The target is the ferric hydroxamate uptake protein of Enterobacterales, an outer-membrane transporter of iron-loaded siderophores. The site is a β-strand at the end of the target chain, together with nearby loops.

Target sequence: MKFARAVFELEAKAAVNANINLTAAYSYTDAEYTEDTVFKGKRPAEVPRNMASLWADYTFHESALSGLTVGAGARYIGSTVSYYKNDTDTGKKNDSFNVAGYALMDATVKYDLARFGLPGSSVGINVNNLFDREYVSSCYSEYACYWGAGRQVIATGTFRF

Starting binder, a 65-residue miniprotein: PKVELQFQLTRNEDPDPHAHDGGKKITWLATAILIPPDEPINDAAIRVARRIARTFFAVAYEIRQ

Structure prediction before any mutation:
């Protein structure tokens, strides 16, 4: 498989103050087949052109909540194209169709265990797709599309000693 | 030098295309990873960390059933 790919990426991070950190990211991917008897000039399936994300977190440094960080963010995955049908299946040059993009929300909570004598250790929970949005991640054909991942909850403990 | 242990318990709640009432497919995954430091550490510390990781993994596996 031969294709050309141009990628443009931006990332910005800001420590707004001692409590708040912001992260924004954007990528643009322009990909197409260059040497293929069937697919030359077409987009590869499952490769979005546009992706973006925003993240914000707040860390508590005072009170009984010292060491606690809460965060929330959004991820945007732009539209993609479906897989292409083979010419031998229909006798025609295969086409594909647009698969809609989607945006998902995520959230985190993390607690630093330094106050309990464990600097560098932490416990936390990450929730991906916080609102359990249903979306189509890819399509093989008009008749076979696949659901994207639903809500995922990850509990993590990291212990250094 | 320090030893690092990481434990994760993951719950996935996915659409189930075969559910008659829009039900969800729930799956669980538990992992435990021992990450050694770049410098030499005490063998006893490694054995303690390994035992803790095994205990966590066994508990998470039991909860899944």
């Amino acid at each position: 498989m031969k294709f050309a790919r141009a990628v443009f990426e931006l990332e910005a991070k800001a420590a707004v103050n001692a409590n708040i950190n912001l992260t924004a990211a954007y990528s643009y991917t322009d990909a197409e087949y260059t040497e293929d008897t069937v697919f030359k000039g077409k987009r590869p399936a499952e490769v979005p052109r546009n992706m973006a994300s925003l993240w914000a977190d707040y860390t508590f440094h005072e009170s009984a909540l010292s060491g606690l960080t809460v965060g929330a963010g959004a991820r945007y995955i732009g539209s993609t194209v479906s897989y292409y049908k083979n010419d031998t299946d229909t006798g025609k040059k295969n086409d594909s169709f647009n698969v809609a993009g989607y945006a998902l929300m995520d959230a985190t909570v993390k607690y630093d265990l330094a106050r309990f004598g464990l600097p560098g250790s932490s416990v936390g929970i990450n929730v991906n797709n916080l609102f359990d949005r249903e979306y189509v991640s890819s399509c093989y054909s008009e008749y076979a599309c696949y659901w994207g991942a639903g809500r995922q909850v990850i509990a993590t403990g990291t212990f250094r000693f | 030098p320090k030893v690092e242990l990481q434990f994760q318990l993951t719950r996935n709640e996915d659409p189930d295309p075969h559910a008659h009432d829009g039900g969800k497919k729930i799956t669980w995954l538990a992992t435990a990873i021992l990450i050694p430091p770049d410098e030499p550490i005490n063998d006893a510390a490694i054995r303690v960390a390994r035992r803790i990781a095994r205990t966590f993994f066994a508990v998470a596996y039991e909860i899944r059933q």

The binder's first strand pairs with target residues Arg151 to Phe161. Below, residues numbered up to 65 are the binder's, and those above 100 are the target's. All structures and binding outcomes here are predictions, with no measurements behind them. Each candidate is built on and compared with the reference, the best design so far, which is initially the starting binder.

## Candidate 1

Problem: Should Glu13→Ile be considered a gain-of-binding variant?

Solution: No, a large loss of binding is predicted. Late in the first strand, Glu13 pairs backbones with target Arg151, lies against it and forms a salt bridge to it. With isoleucine, the binder cannot be placed reliably. The salt bridge probably outweighs any repulsion from nearby target Asp132.

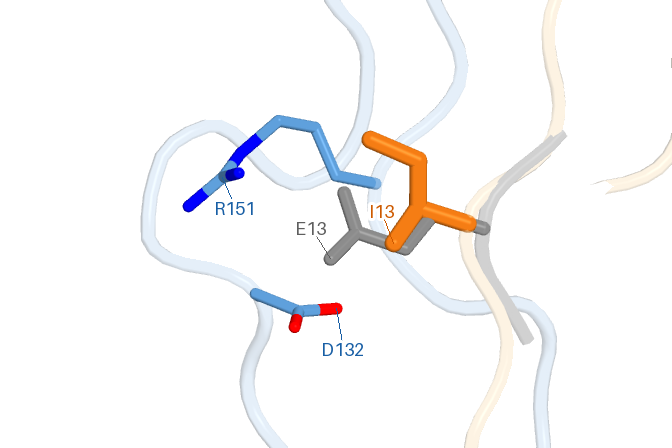
Glu13→Ile, with the old side chain in gray, the new one in orange, and target Asp132 and Arg151 in blue. Here and below, any dashes link polar atoms that lie close in one sampled model; the description keeps to bonds found in a majority of the models.

## Candidate 2

Problem: Is the Asn12→Leu variant likely to gain or lose affinity for the target?

Solution: It is predicted to lose affinity. Asn12, in the first strand, hydrogen-bonds to target Gln152. Leucine is similar in size but has no polar group, which may explain why no dependable bound arrangement emerges.

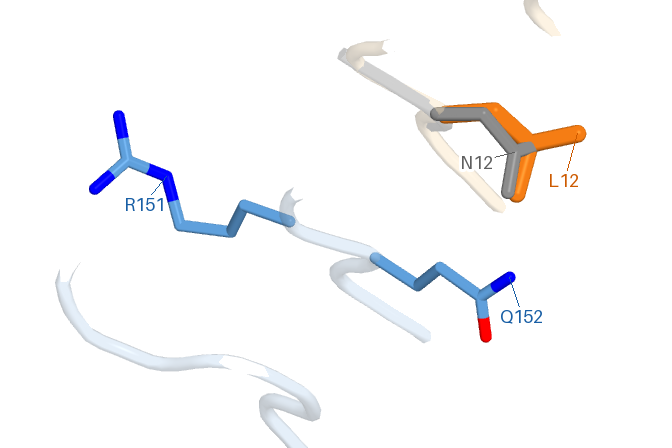
Asn12→Leu, with target Arg151 and Gln152.

## Candidate 3

Problem: Does Leu9→Ala improve complementarity at the interface?

Solution: No, modelled binding worsens. The mid-strand backbone hydrogen bond to target Ala155 survives. However, Leu5 loses contact with target Phe161 and Gln8 stops resting against target Thr156, while the binder's first two residues gain contacts. Leucine's bulk may help seat the strand.

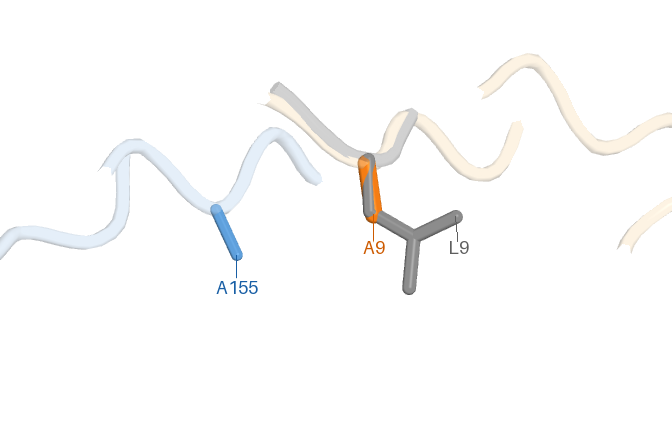
Leu9→Ala, with target Ala155.

## Candidate 4

Problem: What consequence does Lys2→Val have for binding?

Solution: Essentially none is predicted. In the binder's opening loop, Lys2 leans on target Phe161, whereas valine makes a backbone hydrogen bond to it. The exchange appears even, and the starting binder remains the reference.

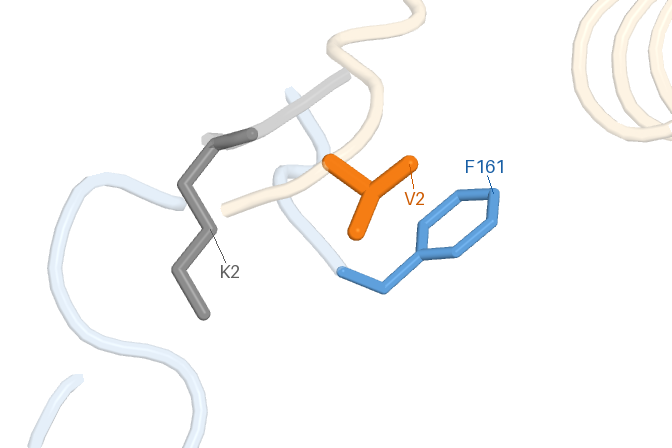
Lys2→Val, with target Phe161.

## Candidate 5

Problem: If Phe7→Leu goes into the binder, is the complex more or less stable?

Solution: It is computed to be more stable, and Leu7 is carried forward. Both strand residues pair backbones with target Gly157 and touch target Phe159. Target Phe161 now meets Ala45 of the binder's helix instead of Leu5. The smaller hydrophobic side chain may let the helix settle closer.

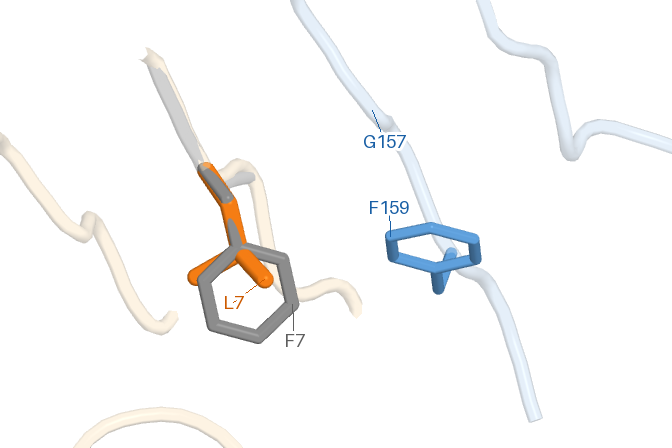
Phe7→Leu, with target Gly157 and Phe159.

## Candidate 6

Problem: Do Leu7→Arg and Ala49→Tyr together strengthen binding?

Solution: No, predicted binding gets much weaker, with no reliable placement on the target. Arginine brings a charge to where Leu7 meets target Phe159. Tyrosine adds bulk where Ala49, in the helix, only grazes target Phe161. Either change, or both, could be responsible.

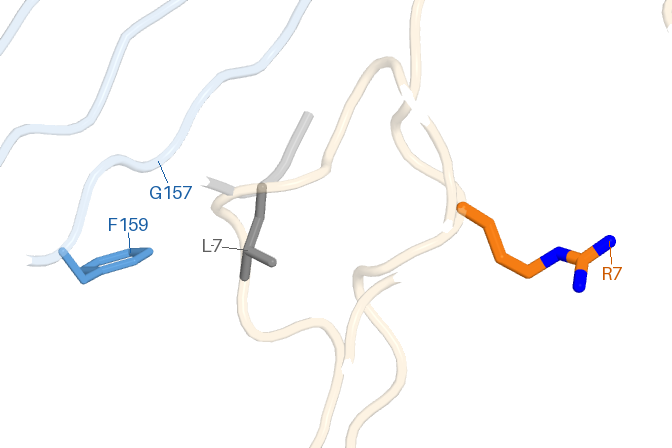
Leu7→Arg, with the variant overlaid on the earlier design's pose, and target Gly157 and Phe159.

## Candidate 7

Problem: Does Arg64→Ile count as a gain-of-binding variant?

Solution: Yes, it is predicted to gain binding, and Ile64 joins Leu7 in the reference. Position 64 lies at the far end of the helix. Neither residue touches the target consistently in this comparison, so the contacts do not explain the gain.

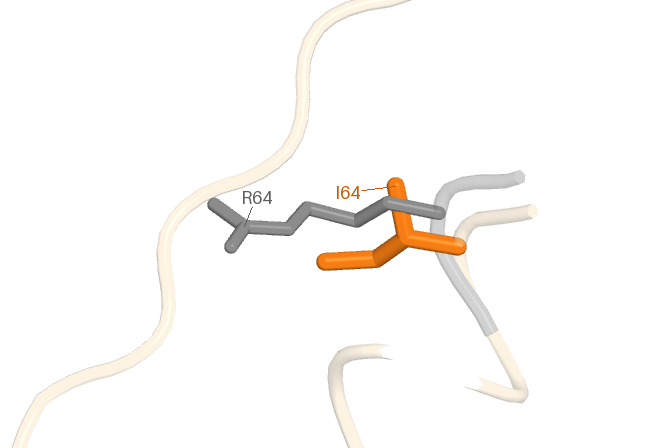
Arg64→Ile, with no target residue near enough to be drawn.

## Candidate 8

Problem: Is Asn12→Thr likely to raise or lower affinity?

Solution: Likely neither; predicted affinity holds, and the reference keeps Asn12. Threonine's hydroxyl offers an alternative to the amide, and the hydrogen bond to target Gln152 persists. Given the leucine result, this suggests that the bond matters more than which small polar residue supplies it.

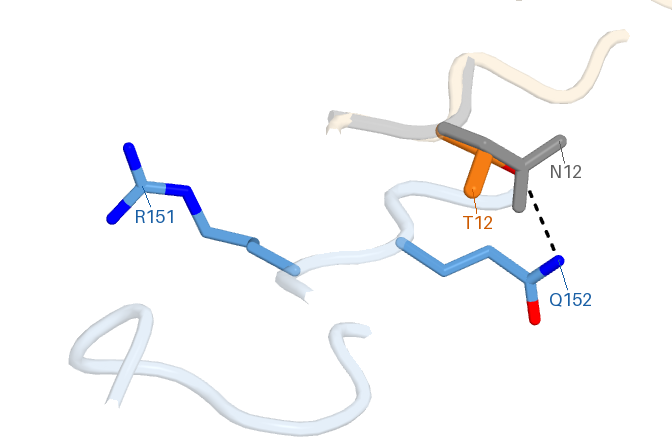
Asn12→Thr, with target Arg151 and Gln152.

## Candidate 9

Problem: Do Asn12→His and Asp14→Arg improve the fit to the target?

Solution: No, computed binding worsens. His12 touches target Gln152 without hydrogen-bonding to it, and Arg14 gives up the bond from Asp14 to the backbone of target Gly150. New contacts at Pro1, Lys2 and Glu13 apparently fail to compensate. Neither change can be blamed alone.

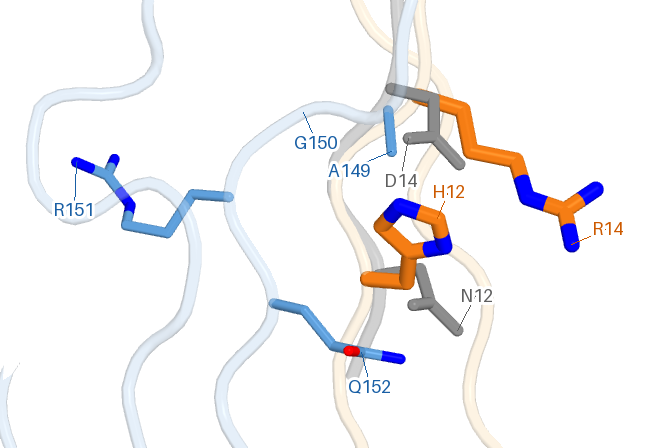
Asn12→His and Asp14→Arg, with target Ala149, Gly150, Arg151 and Gln152.

## Candidate 10

Problem: What does Leu5→Lys do to binding?

Solution: Binding is predicted to become far weaker. Leu5, early in the strand, pairs backbones with target Phe159, while the lysine variant finds no convincing bound position. Lysine could make the same backbone bond, so the likelier cause is its charge beside the target's aromatic rings.

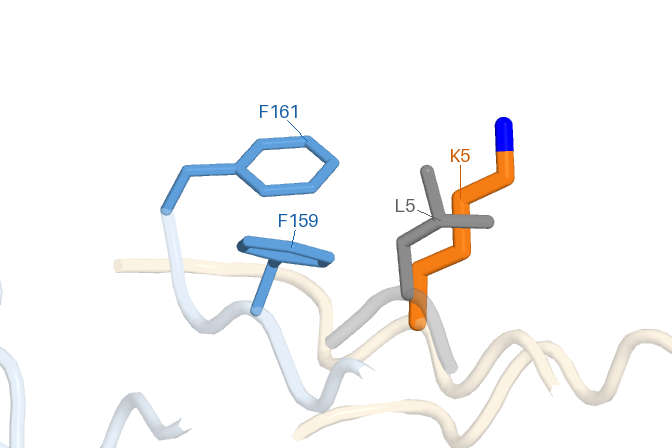
Leu5→Lys, with target Phe159 and Phe161.

## Candidate 11

Problem: With Val48→Ala in the binder, is the complex more or less stable?

Solution: It is modelled as about equally stable, and the change is not kept. Val48 reaches from the helix to rest on target Phe161, which alanine only brushes. That valine contact seems to contribute little.

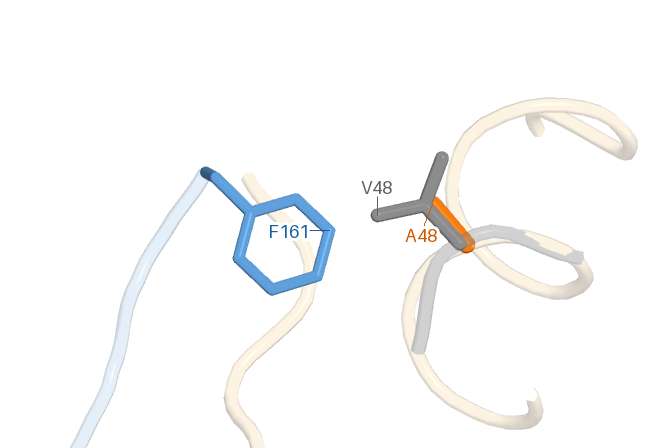
Val48→Ala, with target Phe161.

## Candidate 12

Problem: Does Asp14→Asn strengthen binding to the target?

Solution: No, predicted binding stays about the same, and Asp14 remains. At this end of the strand, both residues hydrogen-bond to the backbone of target Gly150. A short polar side chain appears sufficient, with or without a negative charge.

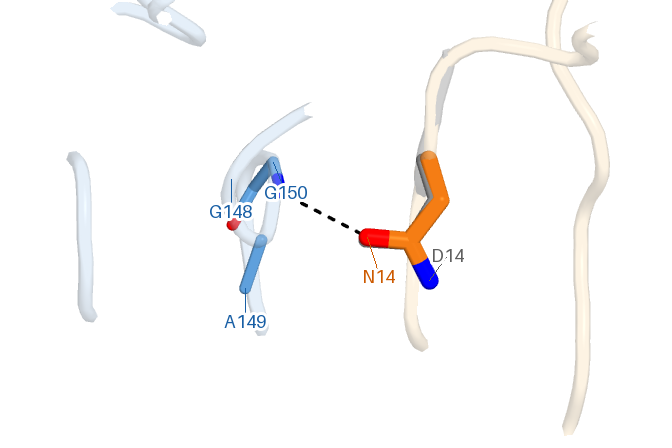
Asp14→Asn, with target Gly148, Ala149 and Gly150.

## Candidate 13

Problem: Should Ala49→Trp be classed as a gain-of-binding variant?

Solution: No, it is expected to lose binding. Ala49 lightly touches target Phe161, but the much larger tryptophan makes no lasting target contact, and neighbouring Val48 loses its hold on Phe161. Bulk here may shift the helix away, which also fits the result for the pair containing Tyr49.

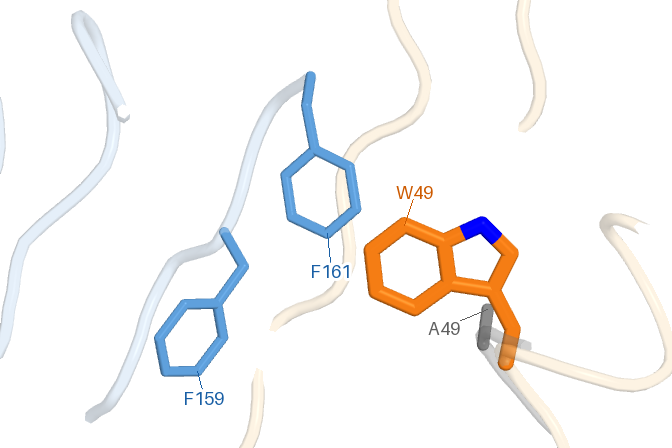
Ala49→Trp, with target Phe159 and Phe161.

## Candidate 14

Problem: Is a variant with Lys2→Trp and Val48→Lys likely to gain or lose affinity?

Solution: It is predicted to gain affinity, and both changes enter the reference. Before the change, Lys2 touches target Arg160 and Phe161. Trp2 touches only Arg160, whose positive charge can suit an aromatic ring. Lys48 keeps the contact with Phe161, perhaps through its long hydrocarbon stem.

Elsewhere, Val3, Ile52 and Phe56 gain packing against target Phe161, Phe159 and Ala155, respectively, while Gln8 loses its hydrogen bond to target Thr156. The broader hydrophobic contact may explain the gain, but neither change can be credited alone.

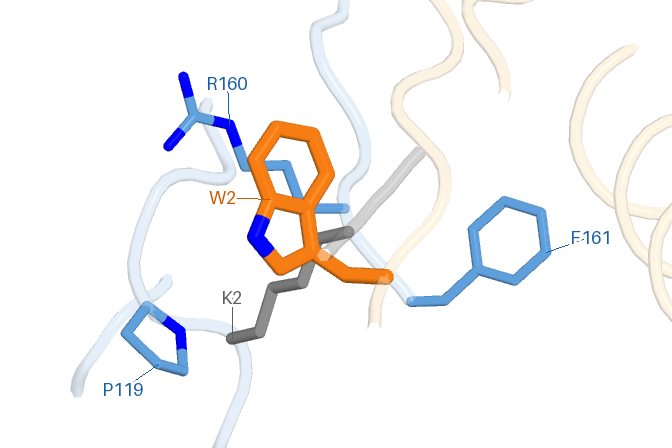
Lys2→Trp, with target Pro119, Arg160 and Phe161.

## Candidate 15

Problem: Do Leu7→Gln and Glu13→Asp make the interface more complementary?

Solution: No, predicted binding worsens sharply, and no trustworthy complex emerges. Glutamine puts a polar amide where leucine meets target Phe159. Aspartate keeps the charge of Glu13 but may be too short to bridge well to target Arg151. The two effects cannot be separated.

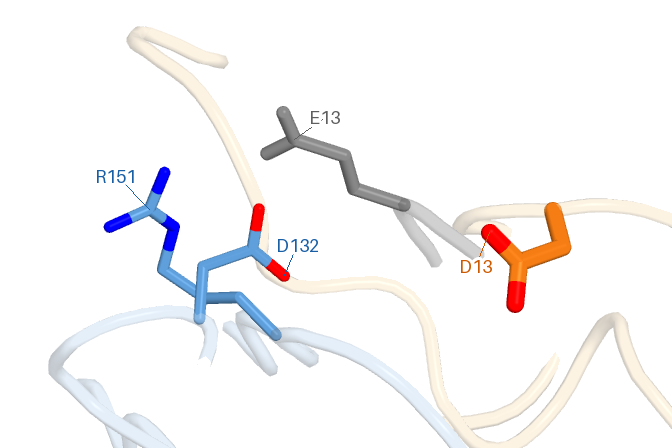
Glu13→Asp, with the variant overlaid on the earlier design's pose, and target Asp132 and Arg151.

## Candidate 16

Problem: How does Phe56→Leu affect binding to the target?

Solution: Computed binding becomes much weaker. From the helix, Phe56 spans target Ala155, Thr156, Gly157 and Phe159, whereas leucine reaches only Phe159. The reference's contacts from Ile52 to target Phe159 and from Ile64 to target Val153 also disappear, although Gln6 and Gln8 gain contacts with Thr156. The broad ring probably fills the space left by the target's small alanine and glycine.

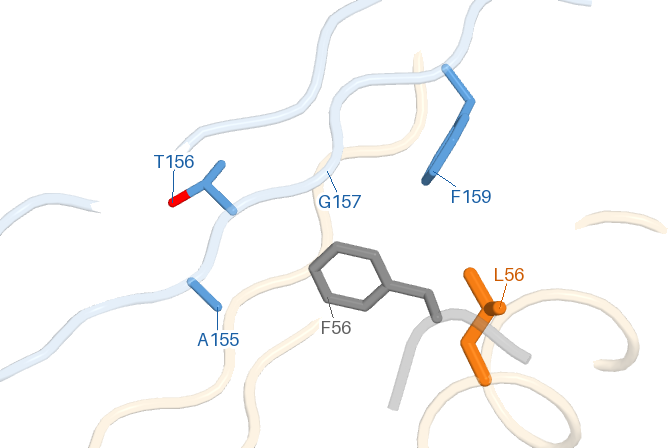
Phe56→Leu, with target Ala155, Thr156, Gly157 and Phe159.

## Candidate 17

Problem: If Gln8→Phe and Ile64→Asn go in together, is the complex more or less stable?

Solution: It is predicted to be far less stable. Strand position 8 shifts its contact from target Ile154 to Thr156, and Asn64 lacks the contact Ile64 makes with target Val153. Ile52 and Phe56 lose packing, though Glu13 and Ala49 gain some. A looser helix is a plausible cause, with each change's share unknown.

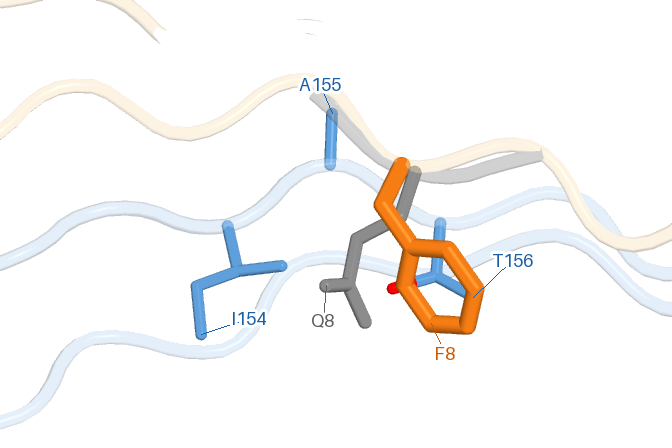
Gln8→Phe, with target Ile154, Ala155 and Thr156.

## Candidate 18

Problem: Does Thr10→Phe strengthen binding?

Solution: No, modelled binding gets weaker. In the strand, Thr10 touches both target Gln152 and Ile154, while phenylalanine touches only Ile154. Gln6 and Gln8 gain contacts with target Thr156, but Ile52 and Phe56 lose some of theirs. The large ring may shift the binder at the helix's expense.

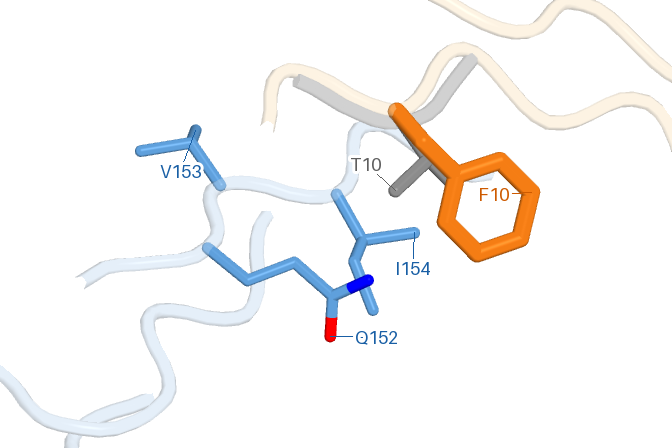
Thr10→Phe, with target Gln152, Val153 and Ile154.

## The resulting design

The best design overall is candidate 14, which carries Lys2→Trp, Phe7→Leu, Val48→Lys and Arg64→Ile. It is predicted to bind far better than the starting binder, and its interface is modelled with confidence.

Final sequence: PWVELQLQLTRNEDPDPHAHDGGKKITWLATAILIPPDEPINDAAIRKARRIARTFFAVAYEIIQ

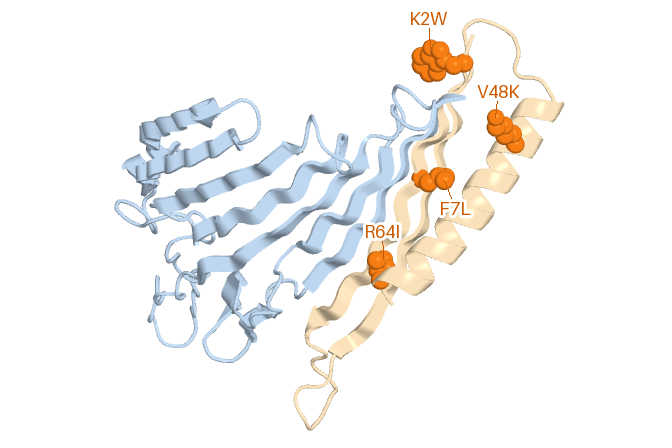
The whole final complex, with the target in pale blue, the binder in pale orange, and side chains that differ from the start as orange spheres.

## What this target wants

The predictions favor a binder strand that pairs with target Arg151 to Phe161 through the backbone at positions 3, 5, 7, 9, 11 and 13, with leucine at 5, 7 and 9. At the polar end, they favor glutamate at 13 for target Arg151, and short hydrogen-bonding residues at 12 (asparagine or threonine) and 14 (aspartate or asparagine). Salt bridges from Glu4 to target Arg160 and from Lys24 to target Asp132 and Glu134 are also present, though untested.

The helix adds a hydrophobic layer, with Ile52 against the target's two phenylalanines, an aromatic ring favored at 56 and isoleucine at 64. Trp2 and Lys48 are favored as a pair.

The predictions argue against lysine at 5, shrinking 9 or 56, large rings at 10 or 49, and hydrophobic replacements at 12 or 13. On the weaker evidence of paired changes, they also discourage polar or charged residues at 7 and a shorter acid at 13.